Student: The target is a fibronectin type III domain-containing protein from a Phycisphaerales bacterium.

Target sequence: MRVIPKTPREQIAFLTIHLPAWAQEPGAIGLSPAEIAGLQELLDAARDLQMRAADARDAARGATASFNDAAGRMRDAAARAVAKIKATAAGDQAVYSAAMIPQPAPGSPVPAPGKPFKPAFTLVGGGCVRLTWKCRNPRGSDGTMYQIERAVGGTREFTHLATVGEKSFTDTTLPRGAAEVEYRVTAIRSTRRGEAAGFVLTFGVDEAQSAAPRLAA

Starting binder: SPPRSDFWGRRIAEDEYLVTAREFDEDGNEISDPSEAPATMVNGNLRFAMDNGSVFERPIRDR

The predicted pose of the binder on its target:
């Protein structure tokens, strides 16, 4: 049976336990004080380097974890950006070419999403407007996005505002004094677009003082 | 035609307004009784009280 353990870790543990005992009366066990001092110096150096090696491994492990986390966040953001590019393209090859991404293959068609319906407008502070809607989505419809467009003043000149993953949008950019706003909401899944739905909100005020009969229901 | 919500204020006194809210479906049918709420003029804007105490304000448009 070997008295000295096989691994450096076990050898450090062995001497940590035995050197104090050997140092009490070295001559009684055939050792000199100089031999004990030399062994203590080697033990101290090995323990210090063992600690530094462990610290370096922990630092490398931490750096790798941080890199993997950052790469994961980058990948997730890139995936969302690509989904928006595909929604914007709506099959237009020029957009795919400009983004330098391949146009999706037509080999796995999914059903088109439904037309949005049942709008609700909520007036929120600061002149902002929240729009919500319903939409019937096909089975397996995870990843349906909604493109929100706006036309102000009854012009039907729609401007893109956002593409969102929820059936809700808050417009924080509505011009003050706009009398009529039309929102156009289109559900998008992969390259498929549903029928667009318009939702109109009007505001007005009459400065002429009214006579008192209220408008009837 | 698209569903719509209409918020129309009329001045009923010097600094008092009454806002009528109407909602219409795709066929142009009014889908609820009209509702009315008081409104005030704040800093040149017509102000509604919101459920949470926030103020929704719009400038008076020139007609």
């Amino acid at each position: 049976m070997r008295v000295i353990p096989k691994t450096p870790r076990e050898q450090i543990a062995f001497l940590t336990i035995h050197l104090p005992a050997w140092a009490q009366e070295p001559g009684a066990i055939g050792l000199s004080p100089a031999e004990i001092a030399g062994l203590q110096e080697l033990l101290d150096a090995a323990r210090d380097l063992q600690m530094r090696a462990a610290d370096a491994r922990d630092a490398a492990r931490g750096a790798t974890a941080s890199f993997n986390d950052a790469a994961g966040r980058m990948r997730d953001a890139a995936a969302r950006a690509v989904a928006k590019i595909k929604a914007t393209a709506a099959g237009d090859q020029a957009v795919y070419s400009a983004a330098m991404i391949p146009q999706p293959a037509p080999g796995s068609p999914v059903p088109a999403p439904g037309k949005p319906f049942k709008p609700a407008f909520t007036l929120v502070g600061g002149g902002c407007v929240r729009l919500t809607w319903k939409c019937r989505n096909p089975r397996g419809s995870d990843g349906t996005m909604y493109q929100i467009e706006r036309a102000v003043g009854g012009t039907r000149e729609f401007t893109h505002l956002a593409t969102v993953g929820e059936k809700s949008f808050t417009d924080t950019t509505l011009p003050r004094g706009a009398a009529e706003v039309e929102y156009r909401v289109t559900a998008i899944r992969s390259t498929r677009r549903g029928e667009a739905a318009g939702f109109v909100l009007t505001f007005g005020v009459d400065e002429a003082q009214s006579a008192a009969p209220r408008l009837a229901a | 035609s698209p569903p719509r919500s209409d918020f129309w204020g009329r001045r009923i006194a010097e600094d008092e307004y009454l806002v009528t809210a109407r909602e219409f479906d795709e066929d142009g049918n009014e889908i609820s009784d009209p509702s009315e709420a008081p409104a005030t003029m704040v800093n040149g804007n017509l102000r509604f009280a919101m459920d949470n105490g926030s103020v929704f304000e719009r400038p008076i448009r020139d007609r």

Tutor: Every structure and binding outcome here is a prediction from modeling, not a measurement.

Student: What does S5Q+D6S+G9A+E57Y do?

Tutor: Predicted binding is stronger, and this variant becomes the parent sequence. In the binder's first strand, Gln5 keeps the backbone pairing with target Val200 and Thr202 and adds a hydrogen bond to the backbone of target Phe121. Ser6 gives up Asp6's hydrogen bond to target Thr202, while Ala9 pairs with target Gly204 and Asp206 as glycine did. In the fifth strand, Tyr57 rests against target Phe203, where glutamate made little contact. The pose also shifts, so no single substitution can take the credit.

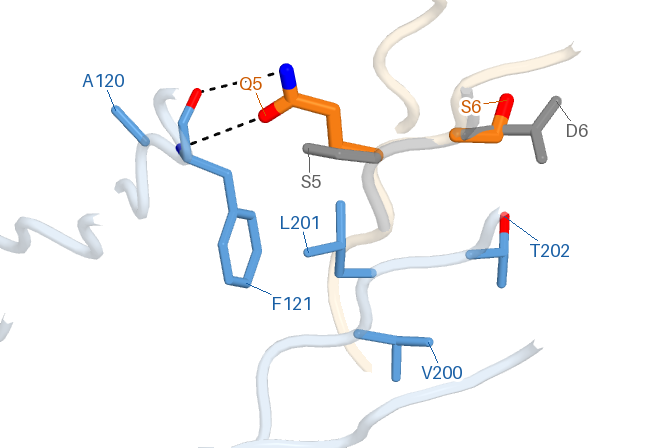
S5Q+D6S near target Phe121, Val200 and Thr202, with the old binder overlaid on the new pose, old side chains gray, new ones orange and target residues blue. Throughout, dashed lines are the polar contacts of just the one model drawn; the discussion ignores those that don't recur across predictions.

Student: How about A13M+E14G+G53L+I60A?

Tutor: The combination is computed to be unfavorable. Binder positions 13, 14 and 53 have little contact before and none that persists afterward. Loop residue Ile60, however, lies against target Gly177, Ala178 and Ala179, whereas alanine only grazes Gly177. Losing that nonpolar surface may contribute, alongside a shift in pose.

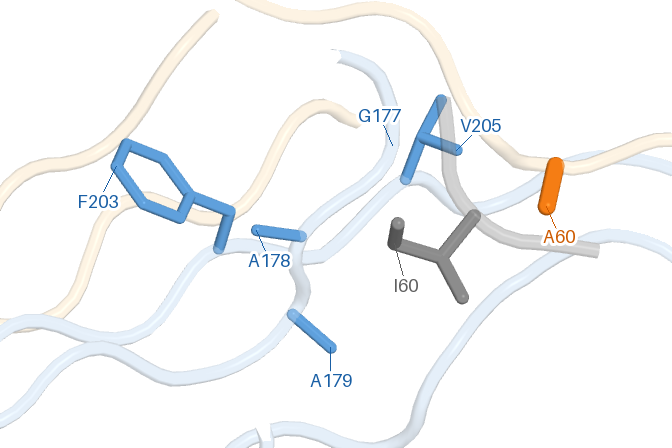
I60A near target Gly177, Ala178 and Ala179.

Student: And W8F+R10M+M50Q+R58K?

Tutor: Predicted binding is about the same, so the parent sequence stays. In the first strand, Phe8 covers target Gly204, Val205 and Asp206 just as tryptophan does, but Met10 loses arginine's hydrogen bond to target Ser210. In the fifth strand, Arg58 sits beside the like-charged target Arg176, while Lys58 lies on target Leu123 and Phe203 instead. Binder position 50 stays off the interface. Gains and losses may cancel.

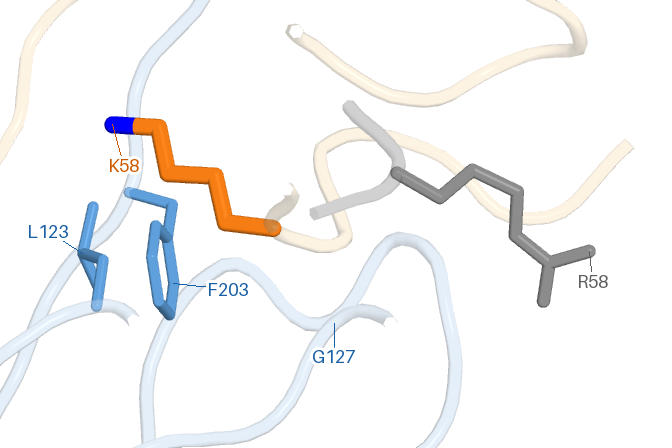
R58K near target Leu123 and Phe203, with the old binder overlaid on the new pose.

Student: What happens with P2T+W8T+Y57E+R58I?

Tutor: This variant has weaker predicted binding. Near the binder's N-terminus, Thr2 keeps proline's contacts and adds target Phe199, and Ile58 reaches target Leu123 and Phe203. But two aromatic rings disappear: Thr8 hardly reaches the stretch tryptophan covered, and Glu57 leaves target Phe203. The pose moves, and binder Arg11 and Tyr17 let go of target Glu207. The lost aromatic packing plausibly outweighs the gains.

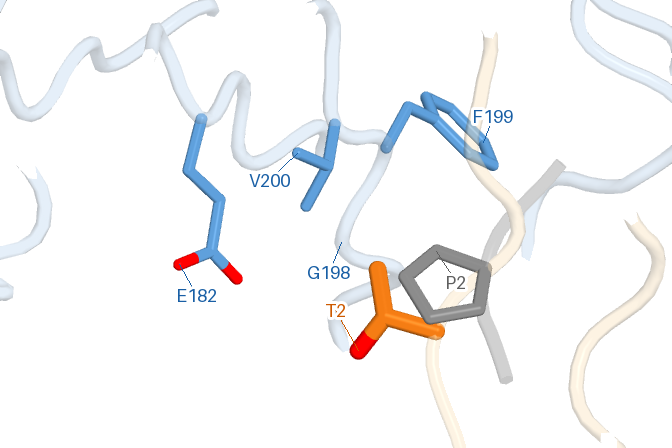
P2T near target Gly198, Phe199 and Val200.

Student: What about S6N alone?

Tutor: It is computed to be roughly neutral. Binder Asn6 forms a hydrogen bond with target Thr202, which serine only brushes, but the pose shifts and binder Val55 leaves target Val124. An added hydrogen bond need not pay, perhaps because polar groups must give up water to form it. Serine stays.

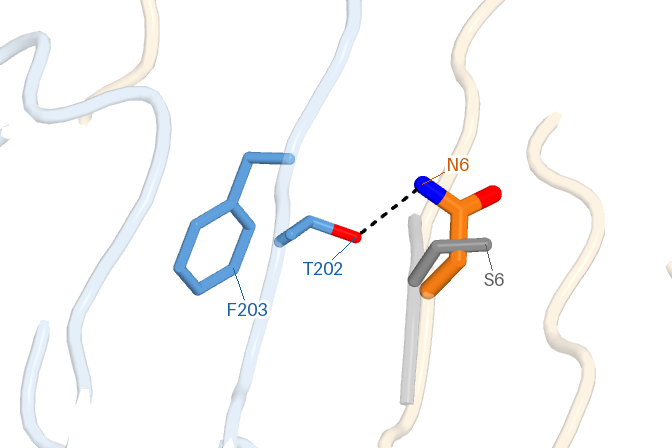
S6N beside target Thr202 and Phe203.

Student: How does Q5M+A9F+R10K+D51N fare?

Tutor: Predicted binding hardly changes. Binder Met5 still lies on target Phe121 but cannot make glutamine's side-chain hydrogen bond. Phe9 keeps the backbone pairing and adds contact with target Val205, Lys10 loses the bond to target Ser210, and loop position 51 stays clear of the target. Nothing is carried forward, though binder position 9 can evidently hold a large ring in this setting.

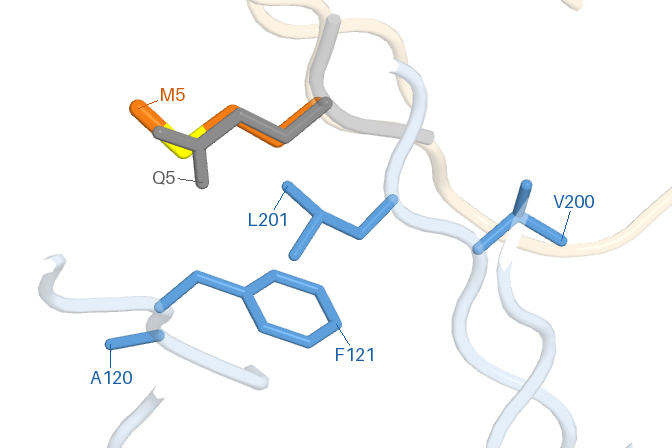
Q5M near target Ala120, Phe121 and Val200.

Student: What comes of P2D+P3T+R11L+R47E?

Tutor: Binding is predicted to be weaker. The binder's N-terminus gains polar contacts: Asp2 forms a salt bridge with target Lys115, and Thr3 adds backbone pairing with target Gly198, though it loses proline's contact with target Phe199. At the far end of the first strand, Leu11 lacks the hydrogen bonds that Arg11 made to target Asp206 and Ser210. Binder position 47 has little contact either way. The new bonds may not repay those losses, or the loss of two rigid prolines.

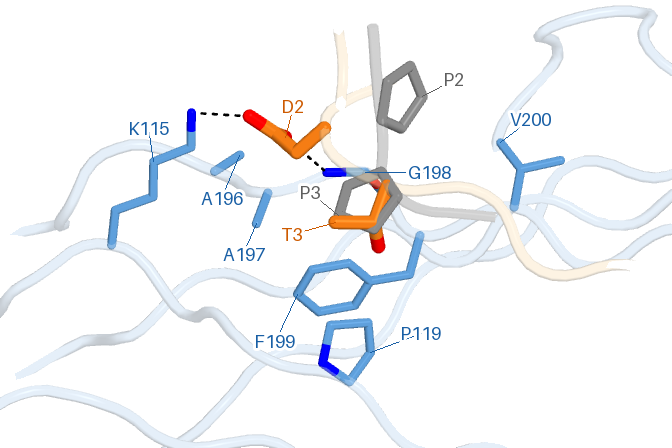
P2D+P3T near target Lys115, Pro119, Gly198 and Val200.

Student: And A9R by itself?

Tutor: That substitution is computed to be unfavorable. Binder Arg9 keeps the backbone pairing and touches target Val205, but the pose shifts. Binder Arg11 loses its pairing with target Asp206, and both it and binder Tyr17 lose target Glu207. Since phenylalanine was tolerated here in a combination, size alone is an unlikely cause. A charge beside the nonpolar valine may be the trouble.

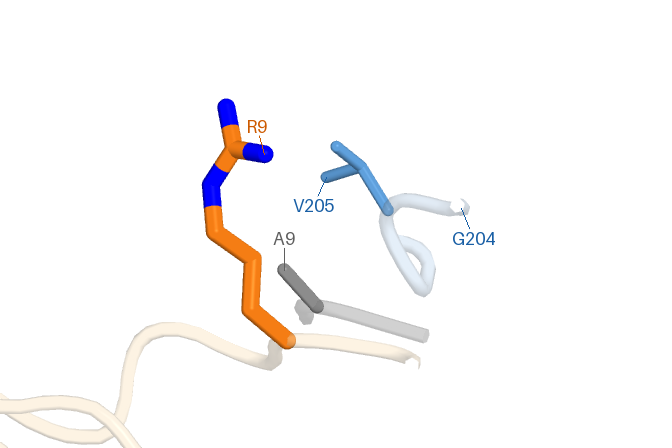
A9R beside target Gly204 and Val205.

Student: What does A9L+R10E+R11Q+P59E give?

Tutor: Predicted binding is far weaker, and no reliable bound arrangement emerges. In the parent sequence, binder residues 9 to 11 hydrogen-bond with target Gly204, Asp206 and Ser210, while loop residue Pro59 only skims target Val205. Removing two arginines and adding two glutamates could repel the acidic target residues Asp206 and Glu207, but there are no new contacts to test that idea against.

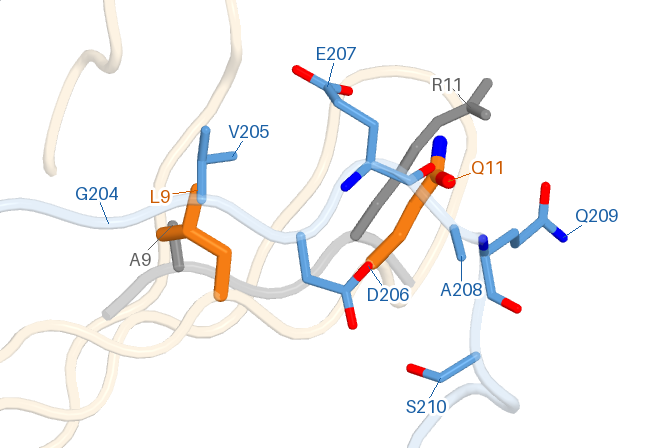
R11Q+A9L near target Gly204, Asp206, Glu207 and Ser210, with the variant overlaid on the parent pose.

Student: How about P2V+A9K+A13L+F56M?

Tutor: These are computed to be strongly unfavorable, again without a trustworthy pose. In the parent sequence, Pro2 rests on target Gly198 and Val200, Ala9 pairs with the target strand, Ala13 grazes target Gln209, and Phe56 touches target Asp58. Lysine puts a positive charge at binder position 9, as arginine did, but the cause cannot be isolated.

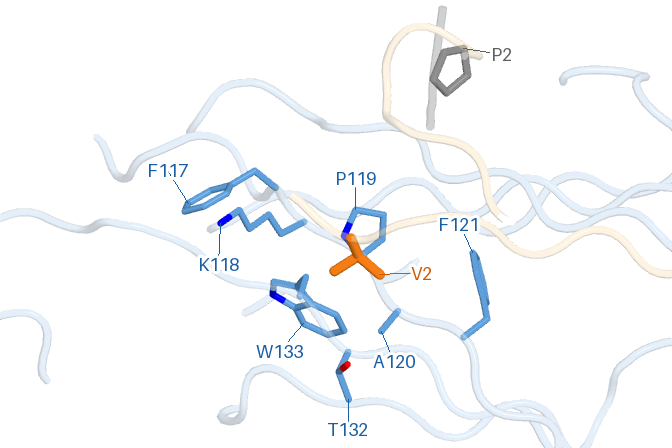
P2V with target Phe117, Pro119 and Phe121, with the variant overlaid on the parent pose.

Student: What about I12L?

Tutor: Predicted binding is essentially unchanged. Late in the binder's first strand, Ile12 lightly touches target Gln209 and Ser210, and leucine settles against target Ala212. Meanwhile binder Ile60 loses target Ala178. This looks like an even exchange at the periphery, and isoleucine stays.

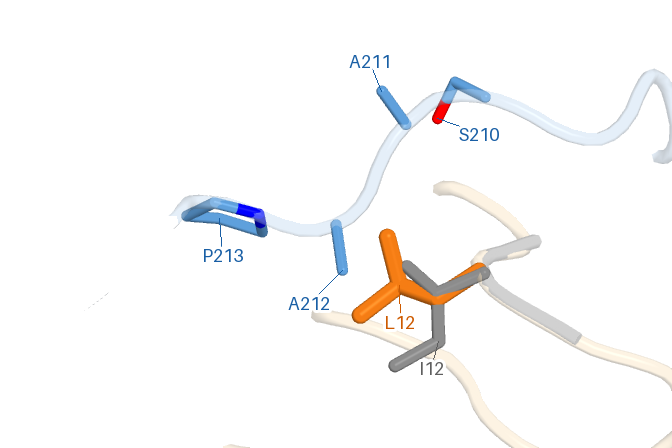
I12L near target Ser210 and Ala212.

Student: And R58M?

Tutor: It is computed to be favorable, and Met58 enters the parent sequence. The binder's arginine sat against target Arg176, like charge beside like charge, whereas methionine lies on the nonpolar target residues Leu123 and Phe203. The pose shifts, bringing binder Trp8 onto target Phe203 and binder Phe56 onto target Phe121 and Thr122, although binder Arg11 loses its pairing with target Asp206. Lysine and isoleucine reached the same patch without a net gain, but both came with other substitutions. A flexible, uncharged side chain seems to suit it.

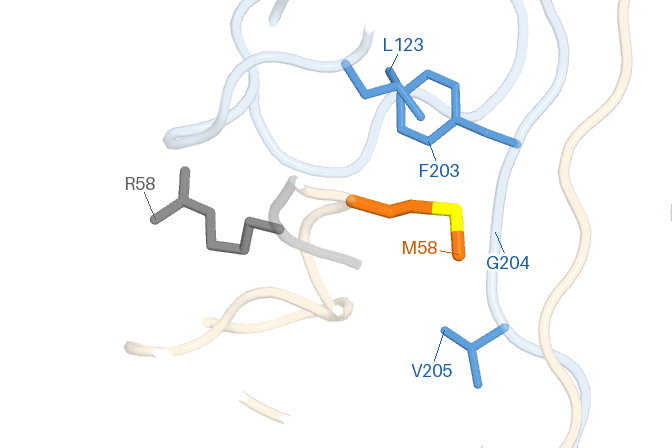
R58M near target Leu123 and Phe203, with the old binder overlaid on the new pose.

Student: What happens with P2N+R10S+R22F+D62E?

Tutor: The variant has much weaker predicted binding. Binder Asn2 trades proline's contact with target Val200 for a hydrogen bond to target Glu182, and Glu62, near the C-terminus, leans on target Arg176. Binder positions 10 and 22 make little or no contact either way. Elsewhere, binder Trp8 loses target Phe203, Phe56 loses target Phe121, and Tyr57 loses backbone pairing with target Gly125. Those losses may matter, but the local changes do not explain so large a drop.

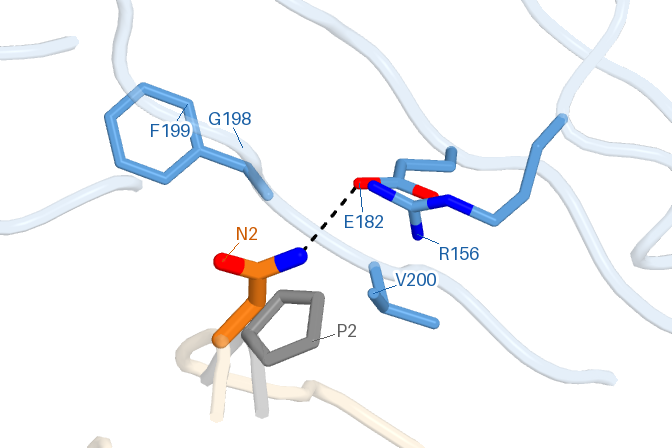
P2N near target Glu182, Gly198 and Val200.

Student: How does Q5I+A9G+L46G+M58I do?

Tutor: It is computed to be highly unfavorable. Binder Ile5 touches target Ala120 and Phe121 but lacks glutamine's hydrogen bond. Gly9 loses the contact alanine now makes with target Val205, and Ile58 reaches that valine but leaves target Leu123. In the shifted pose, binder Tyr57 also stops pairing with Leu123. Leu46, in the binder's fourth strand, had little target contact, but glycines there and at position 9 could loosen the binder's own sheet.

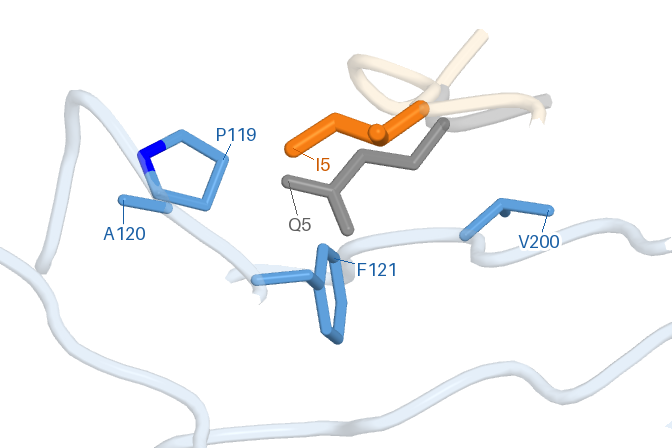
Q5I near target Ala120 and Phe121, with the old binder overlaid on the new pose.

Student: What about R4M+E26D+N45D+S54T?

Tutor: Predicted binding is stronger, and all four join the parent sequence. Two salt bridges actually vanish: binder Arg4 with target Glu180, and the binder loop's Glu26 with target Lys115. Met4 keeps the contact with target Val200, Asp45 in the fourth strand hydrogen-bonds to the backbone of target Gly126, and Thr54 in the fifth just reaches target Thr122. Binder Trp8 also gains packing and a hydrogen bond with target Thr202. The salt bridges appear dispensable here, though the gain belongs to the set.

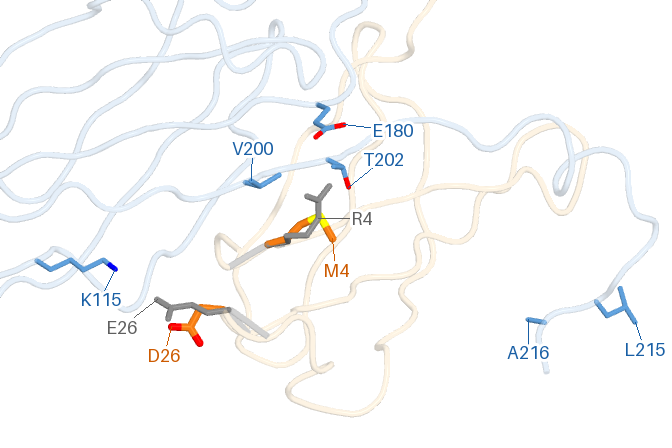
R4M+E26D near target Lys115, Glu180 and Val200.

Student: And W8Y+V55I+Y57R+I60L?

Tutor: Binding is predicted to be far weaker. Binder Trp8 spans target Thr202 through Asp206, while tyrosine keeps only Gly204 and Asp206. Binder Tyr57 pairs with the backbone of target Leu123 and Gly125, and arginine loses those bonds and approaches the like-charged target Arg176. Ile55 remains marginal, and Leu60 moves from target Val205 to Phe203 as the pose shifts. Both of the binder's paired strands seem disturbed, so the parent sequence stays.

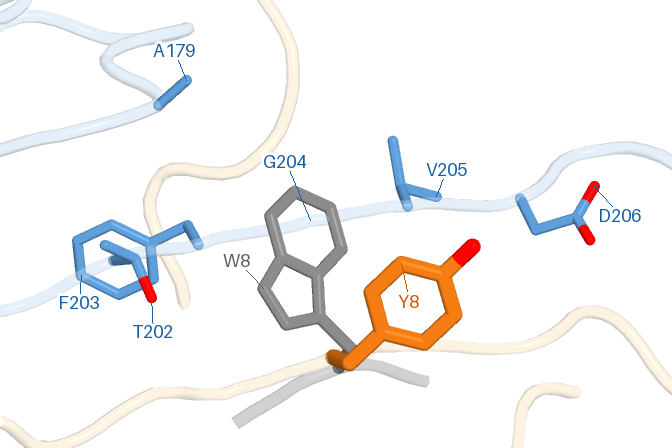
W8Y near target Thr202, Gly204 and Asp206.

Student: Which design is best overall?

Tutor: The one combining S5Q+D6S+G9A+E57Y, R58M and R4M+E26D+N45D+S54T. Its predicted binding is far stronger than the starting binder's, and its interface is modeled with confidence.

Final binder: SPPMQSFWARRIAEDEYLVTAREFDDDGNEISDPSEAPATMVNGDLRFAMDNGTVFYMPIRDR

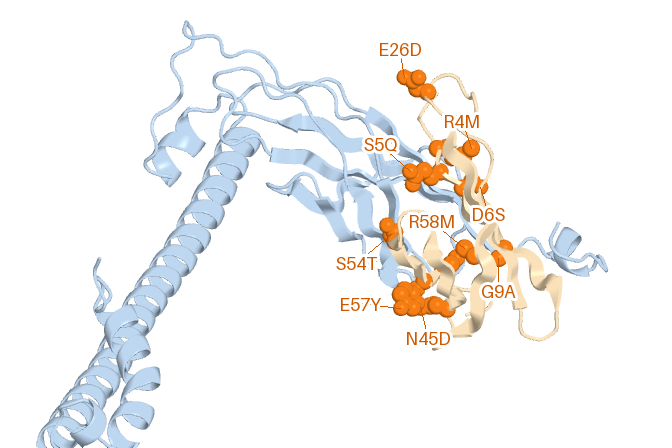
The whole final complex, with the target pale blue, the binder pale orange and side chains that differ from the start as orange spheres.

Student: What does this target want from a binder?

Tutor: The predictions favor backbone pairing along two target strands: binder residues 3, 5, 7 and 9 with target Val200 through Asp206, and binder Tyr57 with target Leu123 and Gly125. Around that frame, they favor a broad aromatic at binder position 8, aromatics at 56 and 57, and a flexible nonpolar residue at 58 over target Leu123 and Phe203. That last preference is the only gain isolated by a single substitution. The best design also has Pro2 on target Val200, Gln5 bonding to the target backbone, and Ala9 and Ile60 against target Val205.

They argue against arginine at binder position 9 and, less directly, against positive charge near target Arg176, shrinking the aromatics or adding glycines to the strands. Extra salt bridges and side-chain hydrogen bonds do not reliably improve predicted binding, so the paired strands and the nonpolar packing around them come first.